# Shaping a minibinder for a bacterial TNase-like domain

The binder covers a helix on the surface of a bacterial TNase-like domain-containing protein, along with the loop and strand residues beside it. Leucines lie next to arginine and lysine here, making a patch that is part greasy and part positively charged.

Target sequence: MFDTIRGSVSSVIDGDTFDMNISHVGNHNRYKYNSIERVRLADIDKPELNTISGQRSKLLLQLKLLSKEVRCLIQARDEYGRVVAKVHILN

Starting minibinder, 94 residues long: SVEEELDEVEEVILERVARGRSIGGIASKLVRGFFGPYIDLESPEVREVEAELRAIEAELRAGELSEEEREEIRRRLARIFRRMRRIIRRARAQ

All structures and binding changes described here are computational predictions, not experimental observations. Each candidate adds one mutation to the best design so far and is compared with it.

## Val9→Asn

How does Val9→Asn affect the bound state?

It is predicted to destabilise it, so valine stays. Val9, in the binder's first helix, lightly brushes target Leu60 and Leu63. The variant cannot be placed reliably on the target, but a polar amide probably suits these leucines poorly.

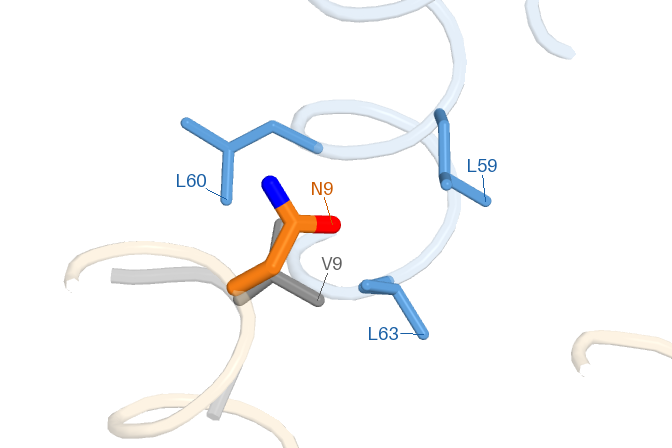
Val9→Asn, with the old side chain gray, the new one orange and target Leu59, Leu60 and Leu63 blue. The close-ups each come from a single predicted structure, whose polar contacts are dashed; the text counts only contacts that most of the models share.

## Leu30→Gln

Is it true that the Leu30→Gln candidate binds more poorly than the best design so far?

Yes, predicted binding is far weaker, and the mutation is dropped. Leu30, in the binder's second helix, rests against target Leu59. The variant's position is uncertain, though losing a hydrophobic pairing is a plausible cause.

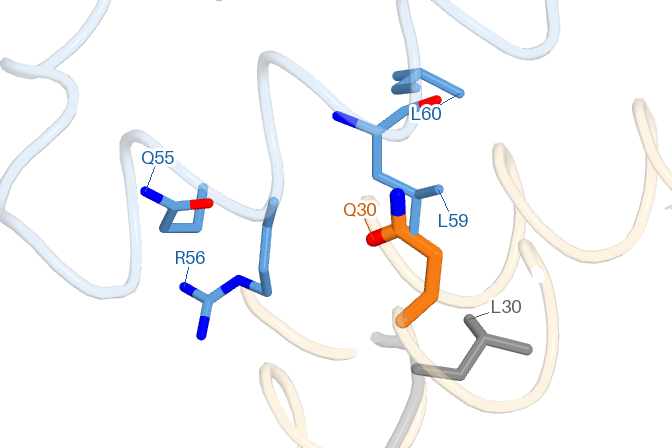
Leu30→Gln overlaid on the earlier pose, with target Gln55, Arg56, Leu59 and Leu60.

## Glu5→Tyr

Would Glu5→Tyr strengthen the binder's grip?

No, the modelled grip is much weaker, so glutamate stays. Glu5, in the binder's first helix, forms a salt bridge with target Arg56. No dependable arrangement emerges for tyrosine, which is bulkier and lacks the charge for that bridge.

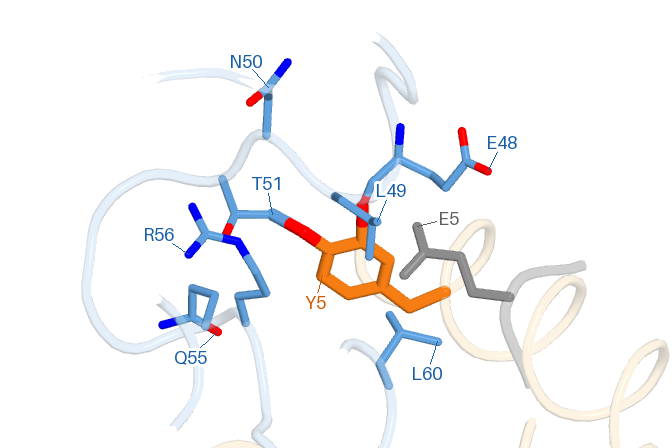
Glu5→Tyr with nearby target residues, including Gln55, Arg56 and Leu60.

## Ile26→Gln

Does Ile26→Gln leave binding intact?

Yes, predicted binding is essentially untouched, and the mutation is not adopted. Ile26, in the binder's second helix, only grazes target Leu59 and Leu63, whereas glutamine settles against Leu59. The position seems to tolerate a polar group, but closer contact brings no clear gain.

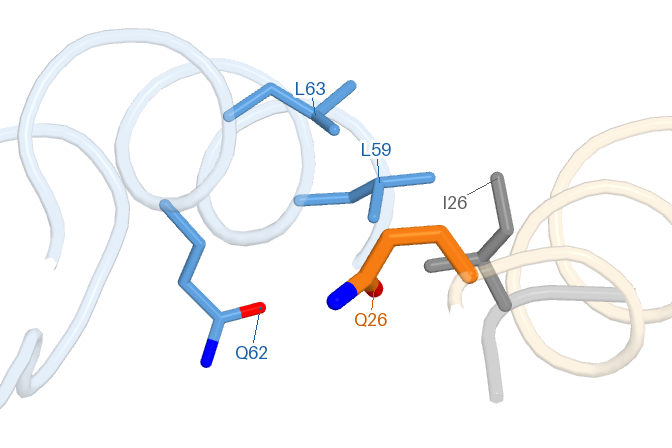
Ile26→Gln with target Leu59, Gln62 and Leu63.

## Pro37→Lys

In short, what is the expected effect of Pro37→Lys?

It is expected to diminish binding and is set aside. Pro37 lies in a binder loop against target Ile52. Lysine's contacts are unresolved, but a flexible, charged chain may be a poor substitute for a rigid, nonpolar ring.

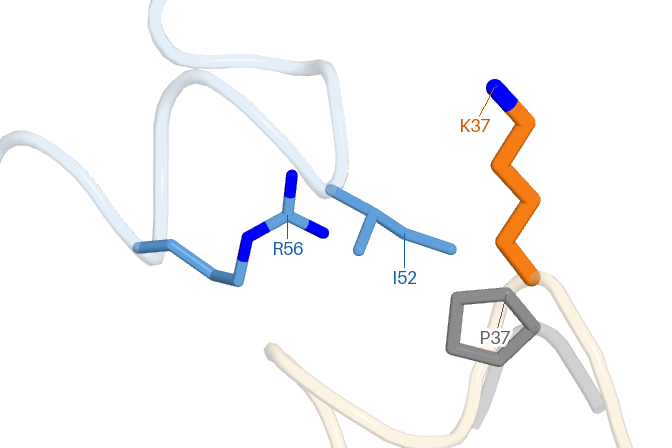
Pro37→Lys with target Ile52 and Arg56.

## Glu8→Met

What does Glu8→Met do to the bound state?

The computed complex is destabilised, so glutamate remains. Glu8, in the binder's first helix, lies against target Leu60 and Lys64 and forms a salt bridge with the lysine. Methionine cannot pair charges in this way, which may matter, although the variant gives no trustworthy complex to inspect.

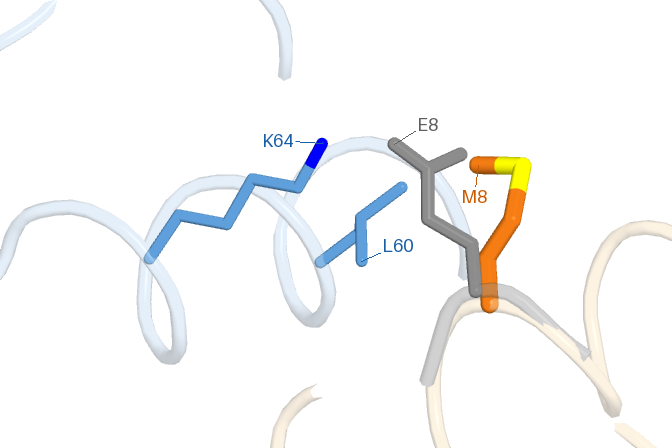
Glu8→Met with target Leu60 and Lys64.

## Lys29→Ile

Would a colleague be right to think that Lys29→Ile weakens binding?

Yes, according to the prediction, and lysine is retained. Lys29, in the binder's second helix, leans on target Leu59. Its long chain may reach the leucine more easily than short, branched isoleucine does, but the variant's placement is too uncertain to tell.

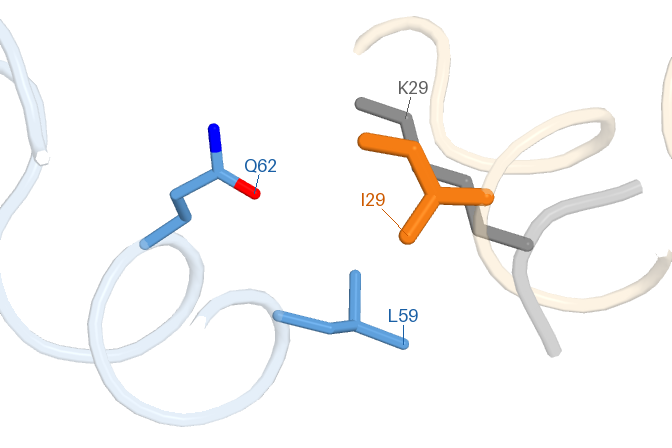
Lys29→Ile with target Leu59 and Gln62.

## Glu8→Leu

Would Glu8→Leu tighten the hold on the target?

No, it loosens the predicted hold and is discarded. Leucine at this first-helix position could in principle suit target Leu60, but it gives up the salt bridge to Lys64. As with methionine, no reliable complex results.

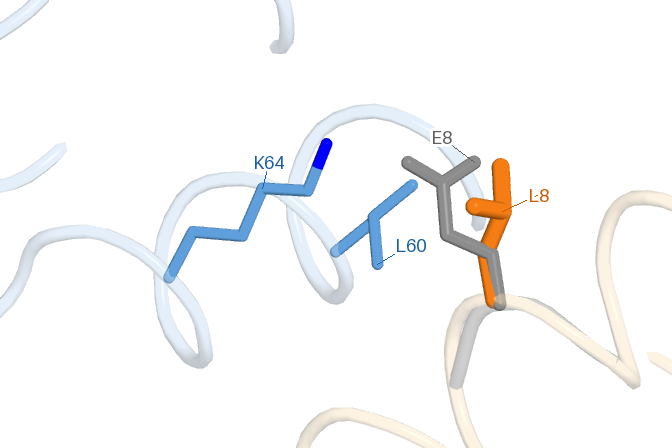
Glu8→Leu overlaid on the earlier pose, with target Leu60 and Lys64.

## Phe34→Met

Is binding preserved with Phe34→Met?

No, modelled binding is impaired, so phenylalanine stays. Phe34, in the binder's second helix, sits against target Arg56. Aromatic rings often pair well with arginine, and methionine may lack the broad face needed, though its own contacts cannot be established.

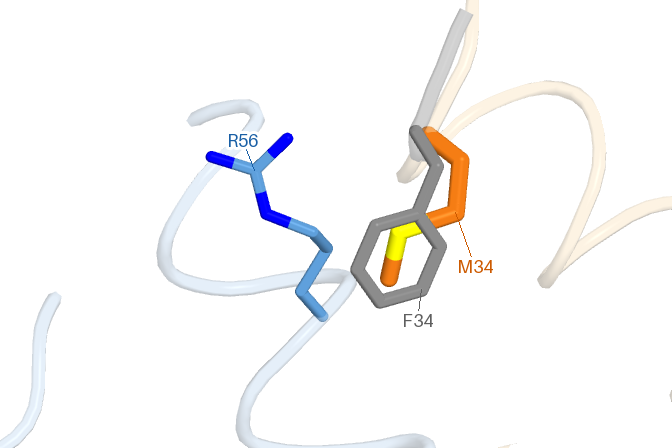
Phe34→Met with target Arg56.

## Arg21→Val

Briefly, what should Arg21→Val do to binding?

It is expected to have little effect and is not carried forward. Arg21, in a binder loop, just reaches target Asn91, while valine makes no lasting contact. Binder Arg19 also comes near the similarly charged target Lys68. Neither change appears to count for much overall.

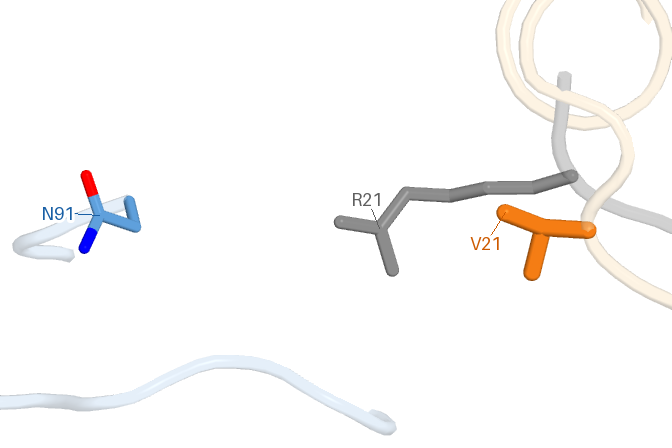
Arg21→Val with target Asn91.

## Glu5→Met

How would you describe the impact of Glu5→Met on the complex?

The complex is predicted to be less stable, and the mutation is dropped. Methionine removes the first helix's salt bridge to target Arg56, leaving no convincing bound arrangement. Since this side chain is flexible, tyrosine's bulky ring is probably not the only difficulty at this position.

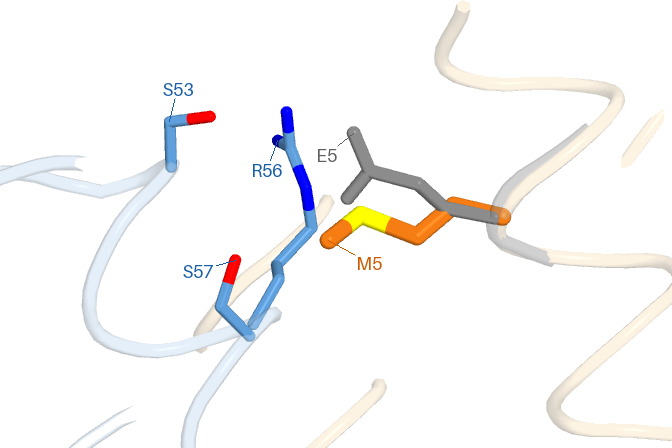
Glu5→Met overlaid on the earlier pose, with target Ser53, Arg56 and Ser57.

## Glu5→Leu

Is it fair to suspect that the Glu5→Leu candidate binds less well?

Yes, computed binding is weaker, and Glu5 stays in the binder's first helix. Leucine also cannot form a salt bridge with target Arg56, and its placement is unclear. Three differently shaped, uncharged replacements all lose ground, suggesting that the negative charge matters.

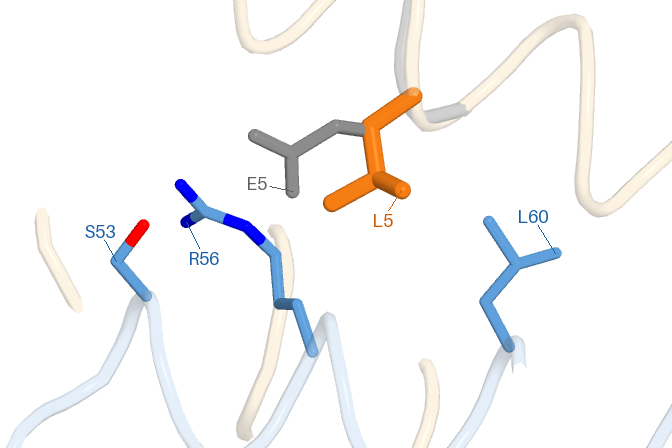
Glu5→Leu overlaid on the earlier pose, with target Ser53, Arg56 and Leu60.

## Glu8→Val

Would Glu8→Val give a firmer grip?

No, the predicted grip weakens, and the starting sequence remains the best design so far. Valine has no charge to offer target Lys64, and the variant has no well-defined bound position. Methionine, leucine and valine may all be too nonpolar for this spot on the binder's first helix.

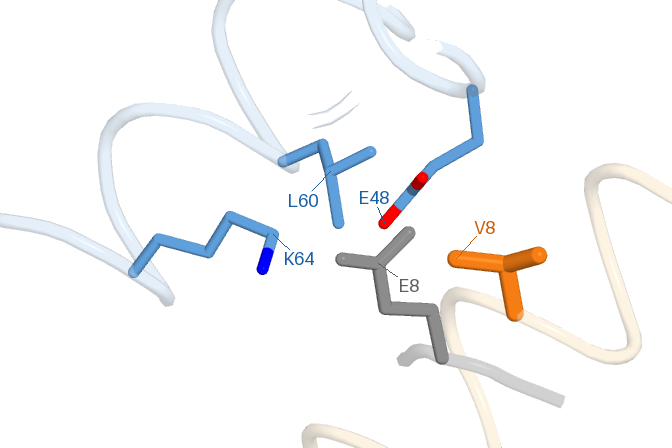
Glu8→Val with target Glu48, Leu60 and Lys64.

## Arg19→Gln

Does Arg19→Gln leave binding intact?

Yes, and it improves predicted binding, making this the best design so far. Arg19, in the binder's first helix, skims target Asn91, whereas glutamine lightly touches target Lys68. Binder Arg16 also gains contact with target Leu63. Removing a positive charge near Lys68 may ease repulsion, and the new Arg16 packing may contribute.

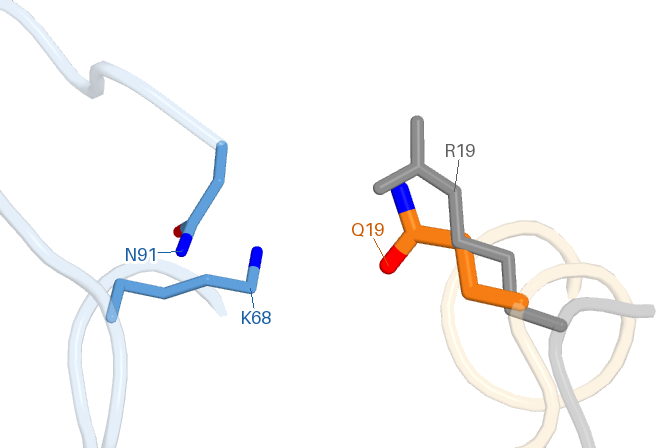
Arg19→Gln with target Lys68 and Asn91.

## Glu15→Ile

What is the expected effect of Glu15→Ile?

It is expected to diminish binding sharply, so the design keeps only Arg19→Gln. Glu15, in the binder's first helix, has no persistent contact with the target, and the variant cannot be positioned with confidence. The contacts do not explain this loss.

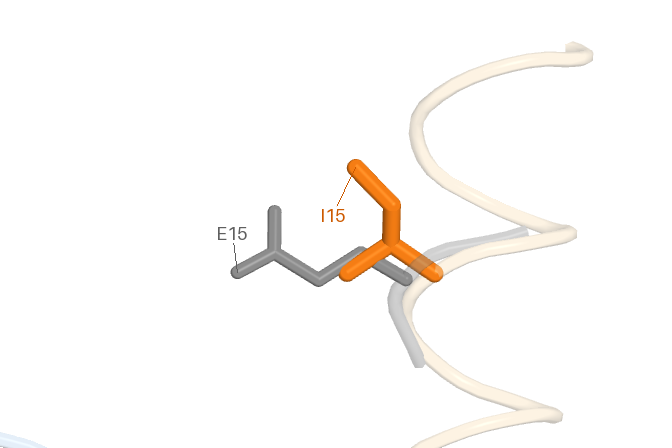
Glu15→Ile, with no target residue close enough to be drawn.

## Gly33→Leu

How does Gly33→Leu affect the bound state?

The modelled bound state is greatly stabilised, and the mutation joins Arg19→Gln. Gly33, in the binder's second helix, makes a backbone hydrogen bond to target Arg56. Leucine keeps that bond and nestles among target Ile52, Gln55, Arg56 and Leu59, probably filling space that glycine leaves empty.

Elsewhere, binder Val2 meets target Arg56. Binder Arg16 trades its contact with target Leu63 for packing against Leu66 and a hydrogen bond to that residue's backbone. The gain comes even though binder Glu8 loses its salt bridge to target Lys64.

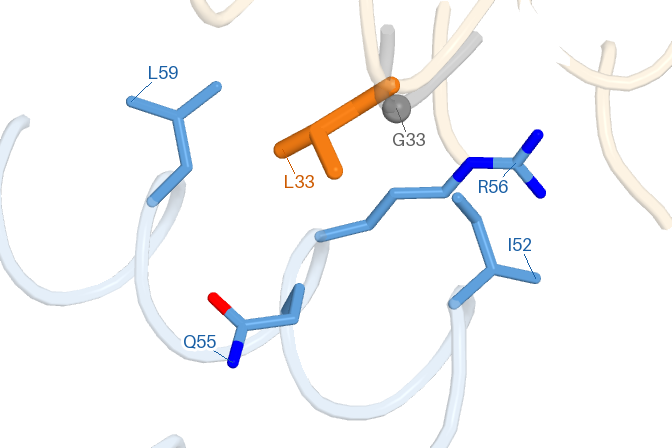
Gly33→Leu with target Ile52, Gln55, Arg56 and Leu59.

## Val12→Ala

Is it true that the Val12→Ala candidate binds more poorly than the best design so far?

No, it is predicted to bind more strongly, and the mutation is kept. Val12, in the binder's first helix, contacts target Leu60, Leu63 and Lys64, while alanine retains only Leu63. Binder Arg16 shifts its packing from target Leu66 back to Leu63. Binder Ile26 and Pro37 lose their packing with target Leu59 and Ile52, respectively. A smaller, helix-friendly residue may let the surfaces settle more comfortably, but the contacts alone do not account for the gain.

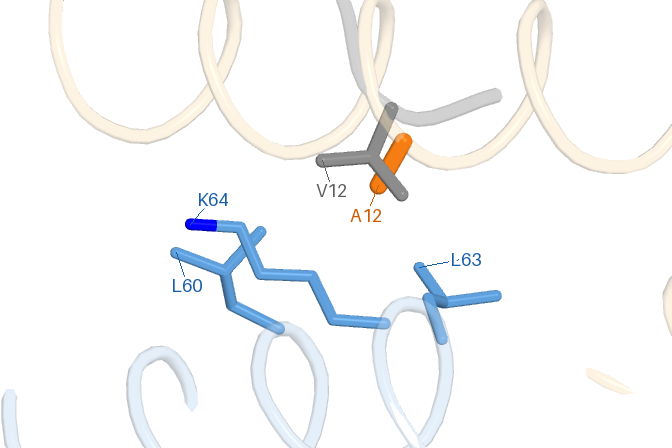
Val12→Ala with target Leu60, Leu63 and Lys64.

## The resulting design

Which design comes out best overall?

It combines Val12→Ala, Arg19→Gln and Gly33→Leu. Its predicted binding is far better than that of the starting design, and its interface is modelled with confidence.

Final sequence: SVEEELDEVEEAILERVAQGRSIGGIASKLVRLFFGPYIDLESPEVREVEAELRAIEAELRAGELSEEEREEIRRRLARIFRRMRRIIRRARAQ

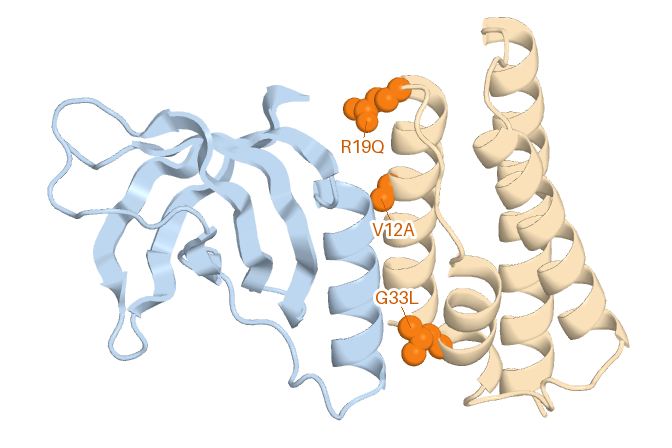
The whole final complex, with the target pale blue, the binder pale orange and the side chains that differ from the start as orange spheres.

## What does this target want from a binder?

The predictions favor surrounding target Arg56 with complementary binder side chains: a negative glutamate at position 5, an aromatic ring at 34, a nonpolar valine at 2 and leucine at 33. That leucine brings the largest gain, and in the final design it lies against target Gln55 and Arg56 while keeping its backbone hydrogen bond.

Along the target's leucines, the predictions favor mostly nonpolar partners. Binder Val9 meets target Leu60, while binder Ala12 and Ile13 meet Leu63, with alanine preferred to the larger valine at 12. Binder Glu8 also contacts Leu60 and fares better than every nonpolar replacement tried, although its salt bridge is absent from the final design. The starting design additionally prefers its own Lys29, Leu30 and Pro37 to the one alternative tried at each.

At the edge of the patch, binder Arg16 hydrogen-bonds to the backbone of target Leu63 and Leu66, and neutral glutamine is favored over arginine at binder position 19. Some positive charge is tolerated, since binder Arg16 and Arg21 both remain near target Lys68.

The predictions argue against removing the binder's negative charge at 5 or 8, putting polar amides at 9 or 30, or giving up the ring at 34. They also disfavor isoleucine in place of Glu15, so a binder residue without a steady target contact is not necessarily free to change.